Client: A tryptophan stands out in this site, where a target strand gives way to a helix. The target is a GYD domain-containing protein from Betaproteobacteria, and the binder is a 78-residue minibinder.

Target sequence: MPIFIMETRVSVESLRQPRSFEALERGVAGYLEKACPDVKWLGSYATIGPYDYLDIFEANDIEAAMRVSVLVRAYGHGEATIHPAVDWGRFKHLVRNLPELPPV

Starting binder: SDVEDELLEFLLRMSASAIELLRAFIDAFDADDDDDDDGSDRPVATPTMSEDGLEITAIRLRGDTVTIARAYLRAPRS

Here is the predicted structure of the unmutated complex.
């Protein structure tokens, strides 16, 4: 299955109540397990920076991945962005085995 | 449709020096991982391609730890 990365940021409304942050996260996770049973979650991490969460998952196609982001946004996160990802081994092989580049 | 195909097309337009930097980035990211590679981790790369250039975010998951590294490569010469 294709790999996707999702970067999410909690909405301003949810940030006014820092105590509810953890409860919001548990609710989203439970909801997604029921709504998207075909998604295989590879990792989920709280981050410091422009995003609050980084999630890595496998989904059947881009439509399934987009459905995850839509549901996360609807449940209470303000922003959710999906990025297609490449397996590291494939990425290295692609870069190391480029055909000859014409001179410029 | 396939992110790998889009990435390949972008890389073919990049300068040799940019590709050299990208290969050094790969070597550094692999070197930061310990010798005890059990193969259970699945590192990934997320390319972001634009008119400004290529951003590669490399992500490694190992137990409870995530390692993130980023490389920025200038736009190809046109």
């Amino acid at each position: 299955m294709p790999i996707f990365i999702m970067e999410t940021r909690v909405s301003v409304e949810s940030l006014r109540q820092p105590r509810s942050f953890e409860a919001l996260e548990r609710g989203v996770a439970g909801y997604l397990e029921k709504a998207c049973p075909d998604v295989k979650w590879l990792g989920s991490y709280a981050t410091i920076g422009p995003y609050d969460y980084l999630d890595i998952f496998e989904a059947n196609d881009i439509e399934a991945a987009m459905r995850v982001s839509v549901l996360v946004r609807a449940y209470g996160h303000g922003e959710a962005t999906i990025h297609p990802a490449v397996d590291w081994g494939r990425f290295k092989h692609l870069v190391r085995n480029l055909p000859e580049l014409p001179p410029v | 449709s396939d992110v790998e195909d889009e990435l390949l097309e972008f890389l073919l337009r990049m300068s040799a020096s940019a590709i050299e930097l990208l290969r050094a980035f790969i070597d550094a990211f692999d070197a930061d991982d310990d010798d005890d590679d059990d193969g259970s981790d699945r590192p990934v790369a997320t390319p972001t391609m634009s008119e400004d250039g290529l951003e590669i975010t490399a992500i490694r998951l190992r137990g409870d730890t995530v390692t993130i590294a980023r490389a920025y490569l200038r736009a190809p010469r046109s």

Consultant: That tryptophan is the target's W88. Every structure and outcome here is computed, with no experiment behind it. Each variant mutates the reference, meaning the best binder so far.

Client: What happens with L7M and F29R?

Consultant: The variant scores far below the reference. In the starting binder, L7 on helix 1 meets target F91, and F29 on helix 2 meets target W88. The variant has no reliable placement. A charged arginine may suit the tryptophan's hydrophobic surroundings poorly, but either mutation could be responsible.

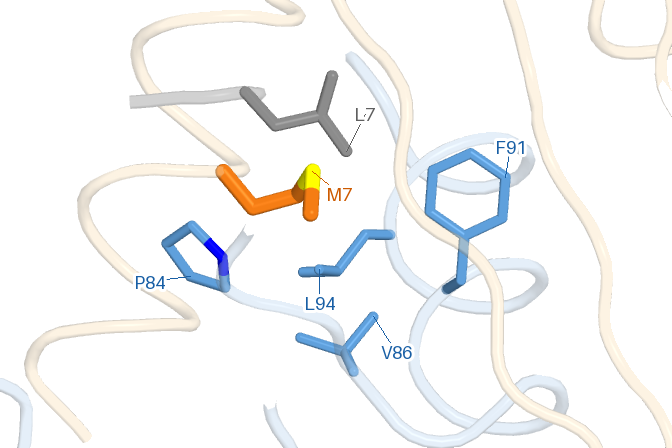
L7M near target V86, F91 and L94, with the old side chain gray, the new one orange and target residues blue. Here and below, any dashes link polar atoms that lie close in one sampled model; the discussion ignores those that don't recur across predictions.

Client: And L8F, R23D and V44Y?

Consultant: Together they are predicted to be neutral. On helix 1, F8 extends leucine's contact with target L94 to L98 and P99. On helix 2, D23 trades a hydrogen bond to the target's V95 backbone for a salt bridge with R96. On strand 1, Y44 keeps valine's partners, target I3 and A85. The reference stays.

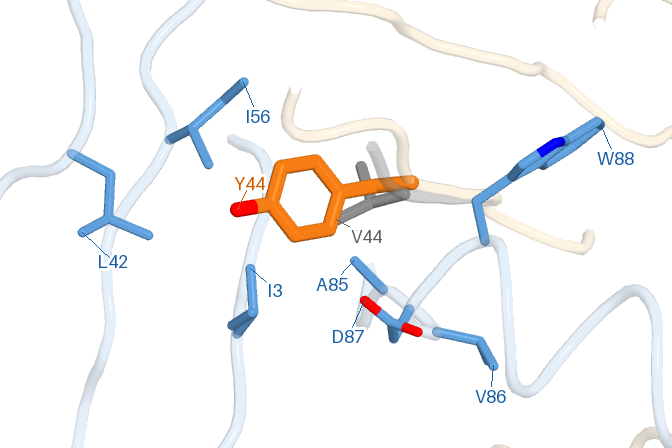
V44Y beside target I3, A85 and D87.

Client: What about P47F with R77P?

Consultant: It scores level with the reference, which stands. Proline on strand 1 only grazes target P84 and V86, whereas F47 rests against V86 and F91. Loop position 77 has no lasting contact either way. Binder D27 loses its salt bridge to target R96, possibly offsetting the gain.

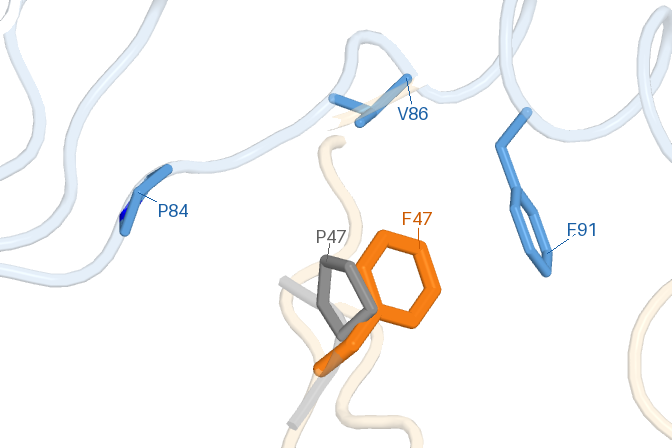
P47F with target P84, V86 and F91.

Client: D30I and R77M?

Consultant: That pair is predicted to bind worse, and its position on the target is uncertain. D30, on helix 2, hydrogen-bonds to target W88 and forms a salt bridge with K92. Isoleucine's side chain can do neither, making it a likelier cause than the mutation in the noncontacting loop.

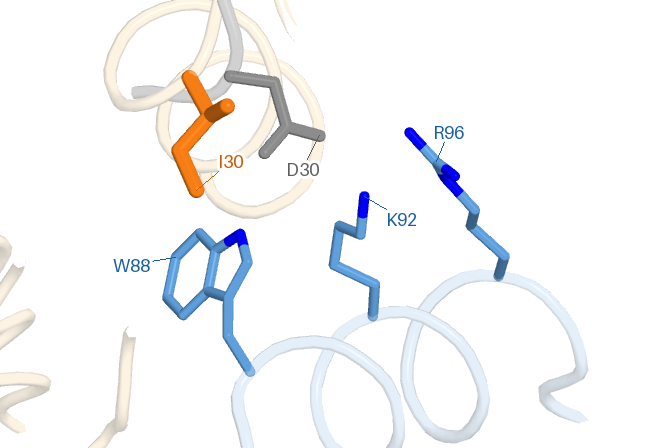
D30I near target W88, K92 and R96.

Client: How do L11V and R23Y fare?

Consultant: They come out even in the prediction, so neither is kept. The shorter V11 on helix 1 retains target L98 but loses L94. Y23 preserves the hydrogen bond to the target's V95 backbone and lays its ring against V95 and R96.

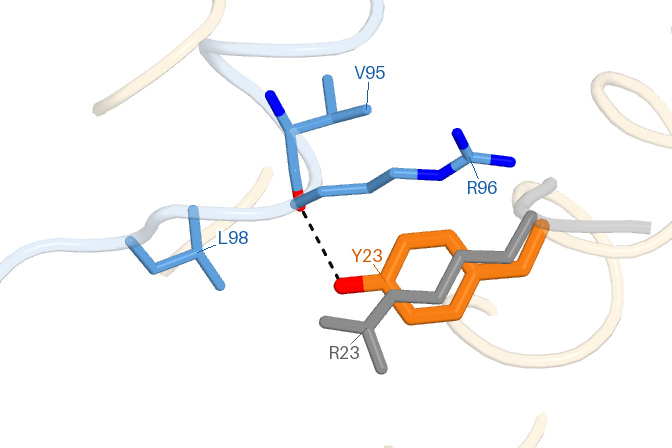
R23Y alongside target V95, R96 and L98.

Client: Suppose we take A58W and L61N, both on strand 2.

Consultant: The variant underperforms in silico. A58 sits against target W88, but W58 finds no stable partner. L61 covers target Y45 and I56, while polar N61 merely brushes Y45. The binder shifts, and its P43 loses a backbone hydrogen bond to target W88. Crowding at 58 or lost hydrophobic cover at 61 could explain this.

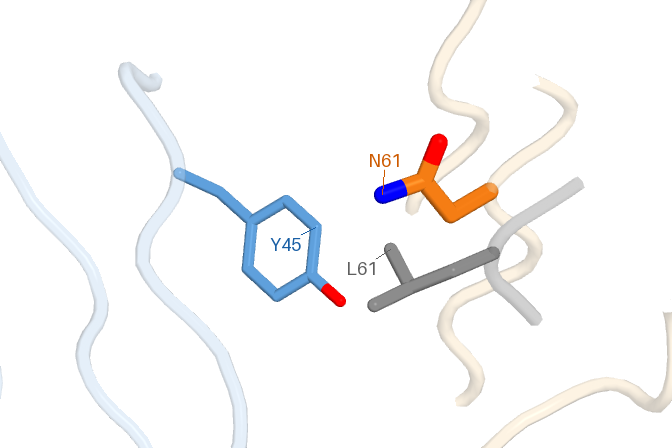
L61N near target Y45, with the old binder laid onto the new pose.

Client: What of L7H, R42L and L61F?

Consultant: They are predicted to be strongly deleterious, and no dependable complex emerges. Polar histidine replaces the leucine against target F91, and a rigid ring replaces the leucine against Y45 and I56. R42, on strand 1, has only a faint contact with target E58 to lose. The blame cannot be divided.

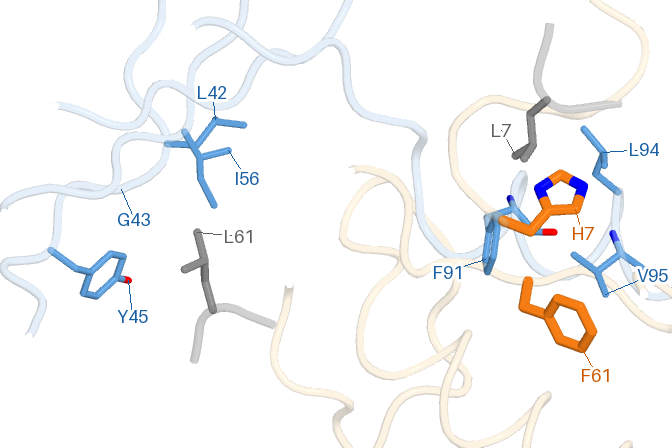
L7H and L61F near target Y45, I56 and F91, with the variant laid onto the earlier design's pose.

Client: F29L with P47R?

Consultant: This falls far behind in the prediction, without a trustworthy pose. Leucine removes the aromatic ring that meets target W88, and arginine brings charge where proline skims the nonpolar target P84 and V86. Either could hurt.

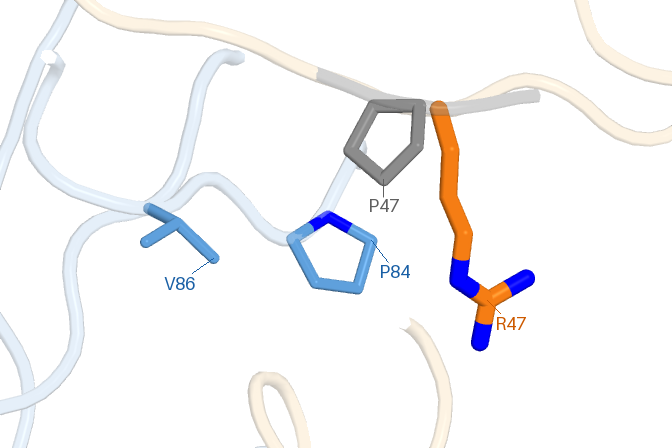
P47R next to target P84 and V86.

Client: And V3I with L61M?

Consultant: The pair scores above the reference and replaces it. On helix 1, the binder's I3 keeps valine's contacts with target P84 and V86. M61 retains target Y45 and I56 and also reaches L42. A flexible hydrophobic chain may fit this patch better than asparagine or phenylalanine, though no variant changes 61 alone.

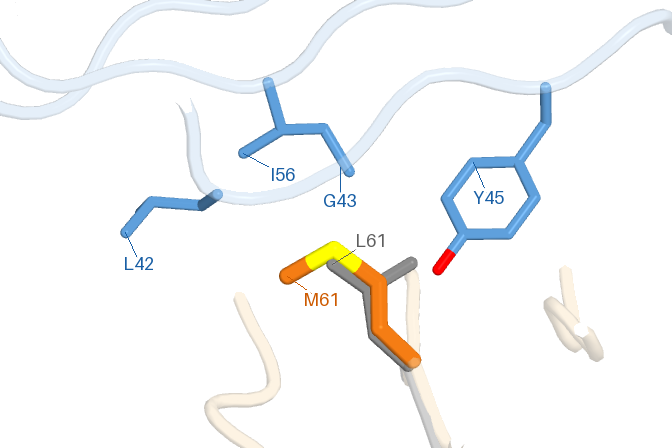
L61M among target L42, Y45 and I56.

Client: What do T46A and P47F do on strand 1?

Consultant: They are predicted to bind better, and both are carried forward. A46 keeps target I5 and A85 but gives up H83, which now hydrogen-bonds to binder T48. F47 lies against target P84 and A85 and makes a backbone hydrogen bond to P84. Unlike proline, it has an amide hydrogen for strand pairing. P47F was neutral alongside R77P, however, so the benefit may depend on context.

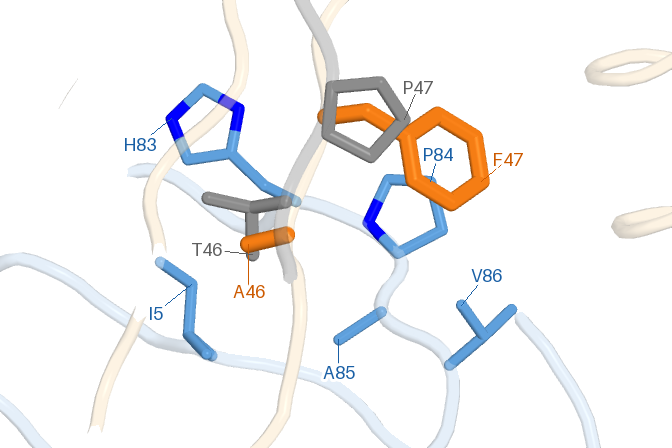
T46A and P47F with target I5, H83, P84 and A85.

Client: How about E4W and V44W?

Consultant: That variant underperforms badly in silico. On helix 1, W4 touches target V86, R90, F91 and L94 but sacrifices glutamate's salt bridge to R90. W44 keeps target I3 and exchanges A85 for V86 and D87. The lost charge pair or excess bulk may outweigh the added contacts, although tyrosine was tolerated at 44.

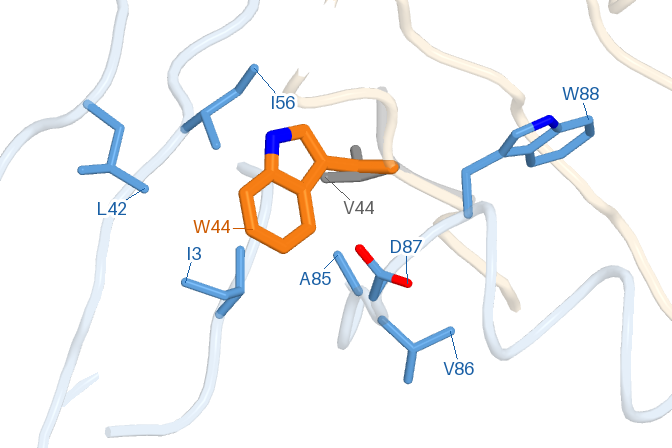
V44W near target I3, A85, V86 and D87.

Client: L22A and T65S?

Consultant: The prediction shows little change, and the reference holds. L22, on helix 2, meets target F91 and V95, while alanine just grazes V95. Position 65, on strand 3, only brushes target Y45 either way. The large side chain at 22 appears dispensable.

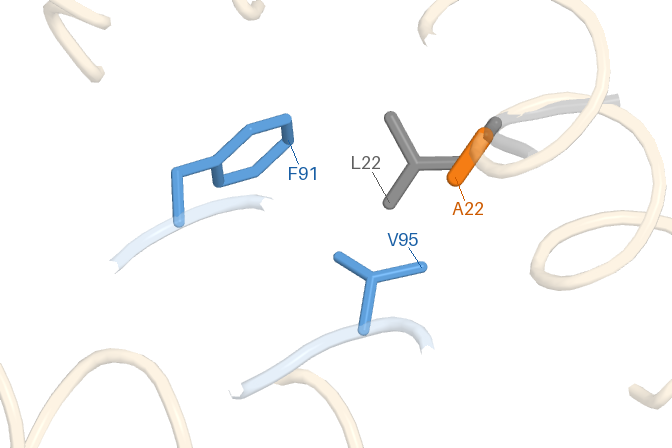
L22A facing target F91 and V95.

Client: What follows from F29V, A45V and F47Y?

Consultant: They are predicted to bind much worse. V29 still touches target W88. V45, on strand 1, keeps alanine's backbone bond to target V86 and its contacts with W88 and F91. Y47 stays bonded to target P84 but loses A85. Elsewhere, binder A58 leaves target W88 and binder I68 leaves target L54. These modest changes do not readily explain so large a drop.

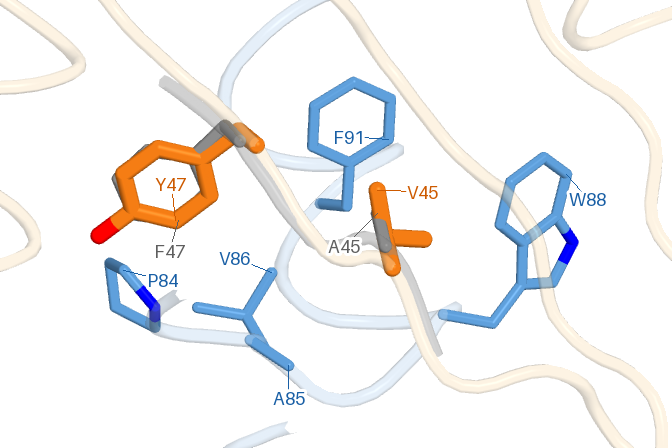
A45V and F47Y beside target P84, V86, W88 and F91.

Client: And I26M with D30F, on helix 2?

Consultant: It scores below the reference. M26 keeps isoleucine's partners, target W88, F91, K92 and V95. F30 leans on target W88 but forfeits aspartate's hydrogen bond to it and the salt bridges to K92 and R96. As with D30I, losing those polar links is the plausible cost.

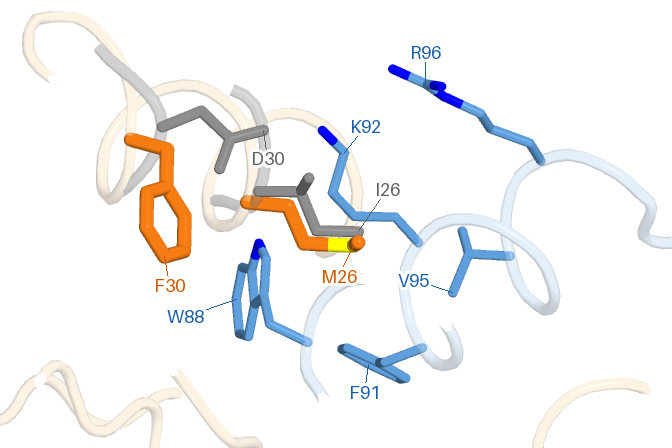
I26M and D30F with target W88, F91, K92, V95 and R96.

Client: L11N and L22K?

Consultant: The combination comes out far behind in the prediction. N11 loses leucine's hold on target L98, and K22 keeps V95 but loses F91. Binder E4 and L7 also part from target R90 and F91, respectively. Since valine at 11 and alanine at 22 were tolerated, polarity on this hydrophobic face looks more damaging than reduced size.

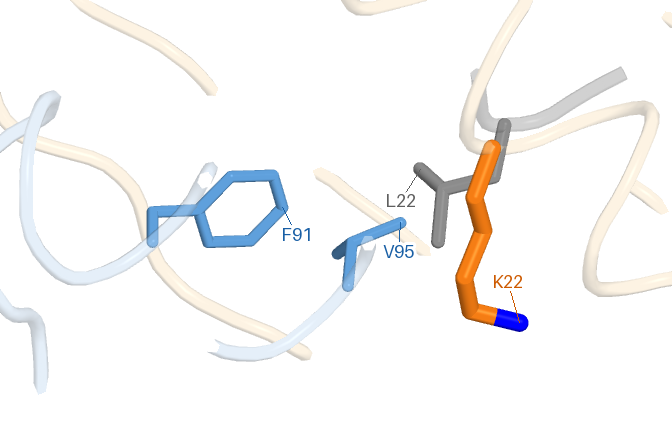
L22K near target F91 and V95.

Client: What about A18S, P43E and A75F?

Consultant: This variant outperforms the reference in silico and takes its place. Position 18 on helix 2 and loop position 75 have no persistent target contact before or after. E43, on strand 1, retains proline's backbone bond and contact with target W88. Binder L7 gains target V86 and L94, but the contacts at the mutated positions do not explain the improvement.

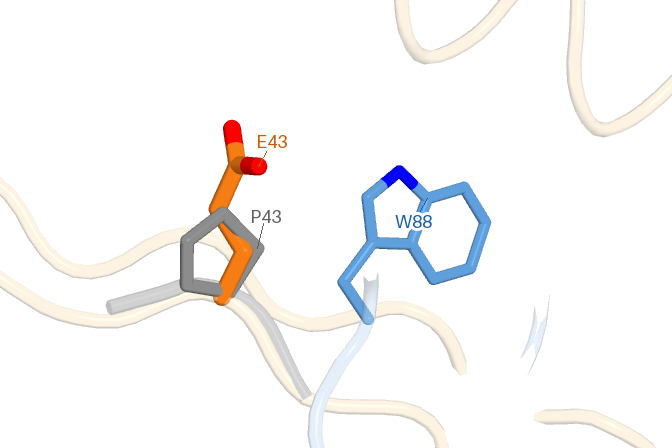
P43E beside target W88.

Client: T48S with P76A?

Consultant: They are predicted to be neutral and are not retained. S48, on strand 1, still touches target H83 but lacks threonine's hydrogen bond, which therefore seems nonessential. Loop position 76 stays at the fringe of target V104.

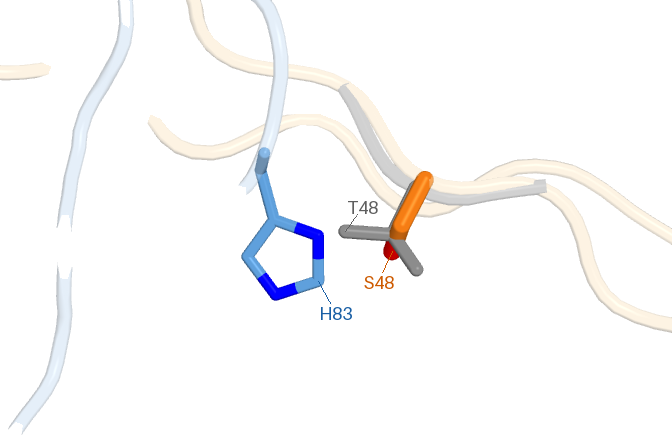
T48S next to target H83.

Client: T65D and I68V, on strand 3?

Consultant: The pair scores about the same as the reference, which remains. D65, like threonine, skims target Y45. The shorter V68 loosens isoleucine's contact with target L54, while binder I59 picks up target I56. This edge seems forgiving.

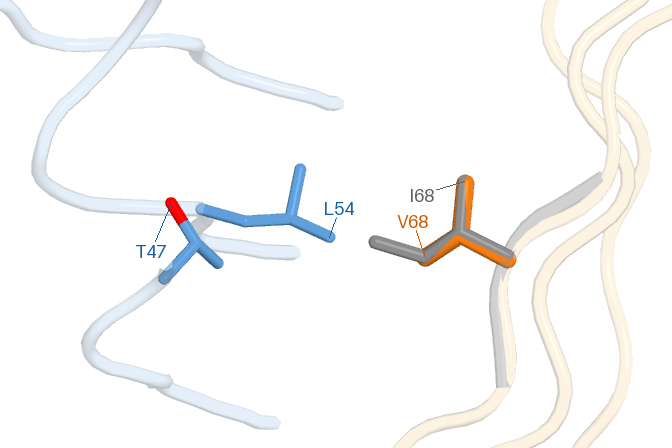
I68V near target T47 and L54.

Client: And L11F, A46S and R70S?

Consultant: They are predicted to be deleterious. F11 adds target F91 and V95 to L98, but binder L7 loses F91, perhaps displaced by the ring. S46 keeps target I5 and A85, setting a hydroxyl against nonpolar neighbours. On strand 3, S70 loses arginine's salt bridge to target E7. Any of these could contribute.

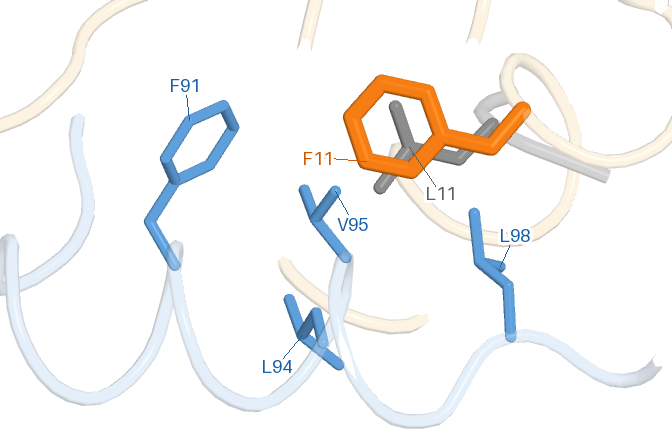
L11F among target F91, L94, V95 and L98.

Client: Which design is best overall?

Consultant: The one carrying V3I, A18S, P43E, T46A, P47F, L61M and A75F. It scores far above the starting binder, with a confidently predicted interface.

Final binder: SDIEDELLEFLLRMSASSIELLRAFIDAFDADDDDDDDGSDREVAAFTMSEDGLEITAIRMRGDTVTIARAYLRFPRS

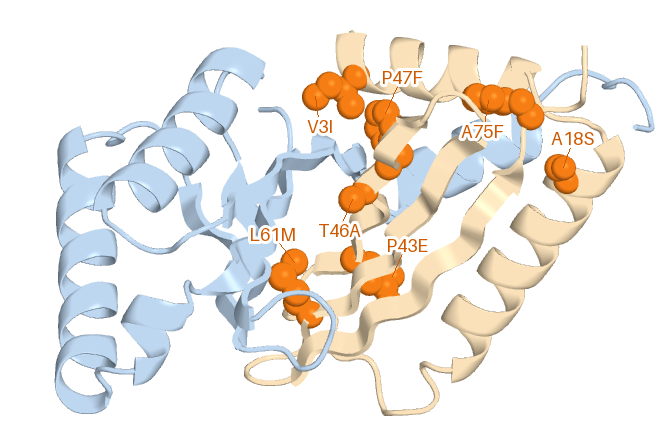
The final complex, with the target pale blue, the binder pale orange and side chains that differ from the start as orange spheres.

Client: So what does this target want from a binder?

Consultant: The predictions favor a strand paired with the target's backbone, through binder 43, 45 and 47 to target W88, V86 and P84. The best design has alanines at 45 and 46 and phenylalanine at 47. Around target W88, they favor keeping binder F29, A58 and the acidic D30, which also pairs with target K92.

The target's F91, L94, V95 and L98 suit aliphatic side chains, supplied by binder L7, L11, L22 and I26, with some room to shrink 11 or 22. Methionine at 61 covers target L42, Y45 and I56. Binder E4 and R70 provide charge partners for target R90 and E7.

The predictions argue against polar residues at 7, 11, 22 or 61, hydrophobic replacements for D30, and tryptophan at 4, 44 or 58, since extra contact alone is no guarantee of a better predicted interface. Every variant combines mutations, so these preferences for individual positions remain inferences.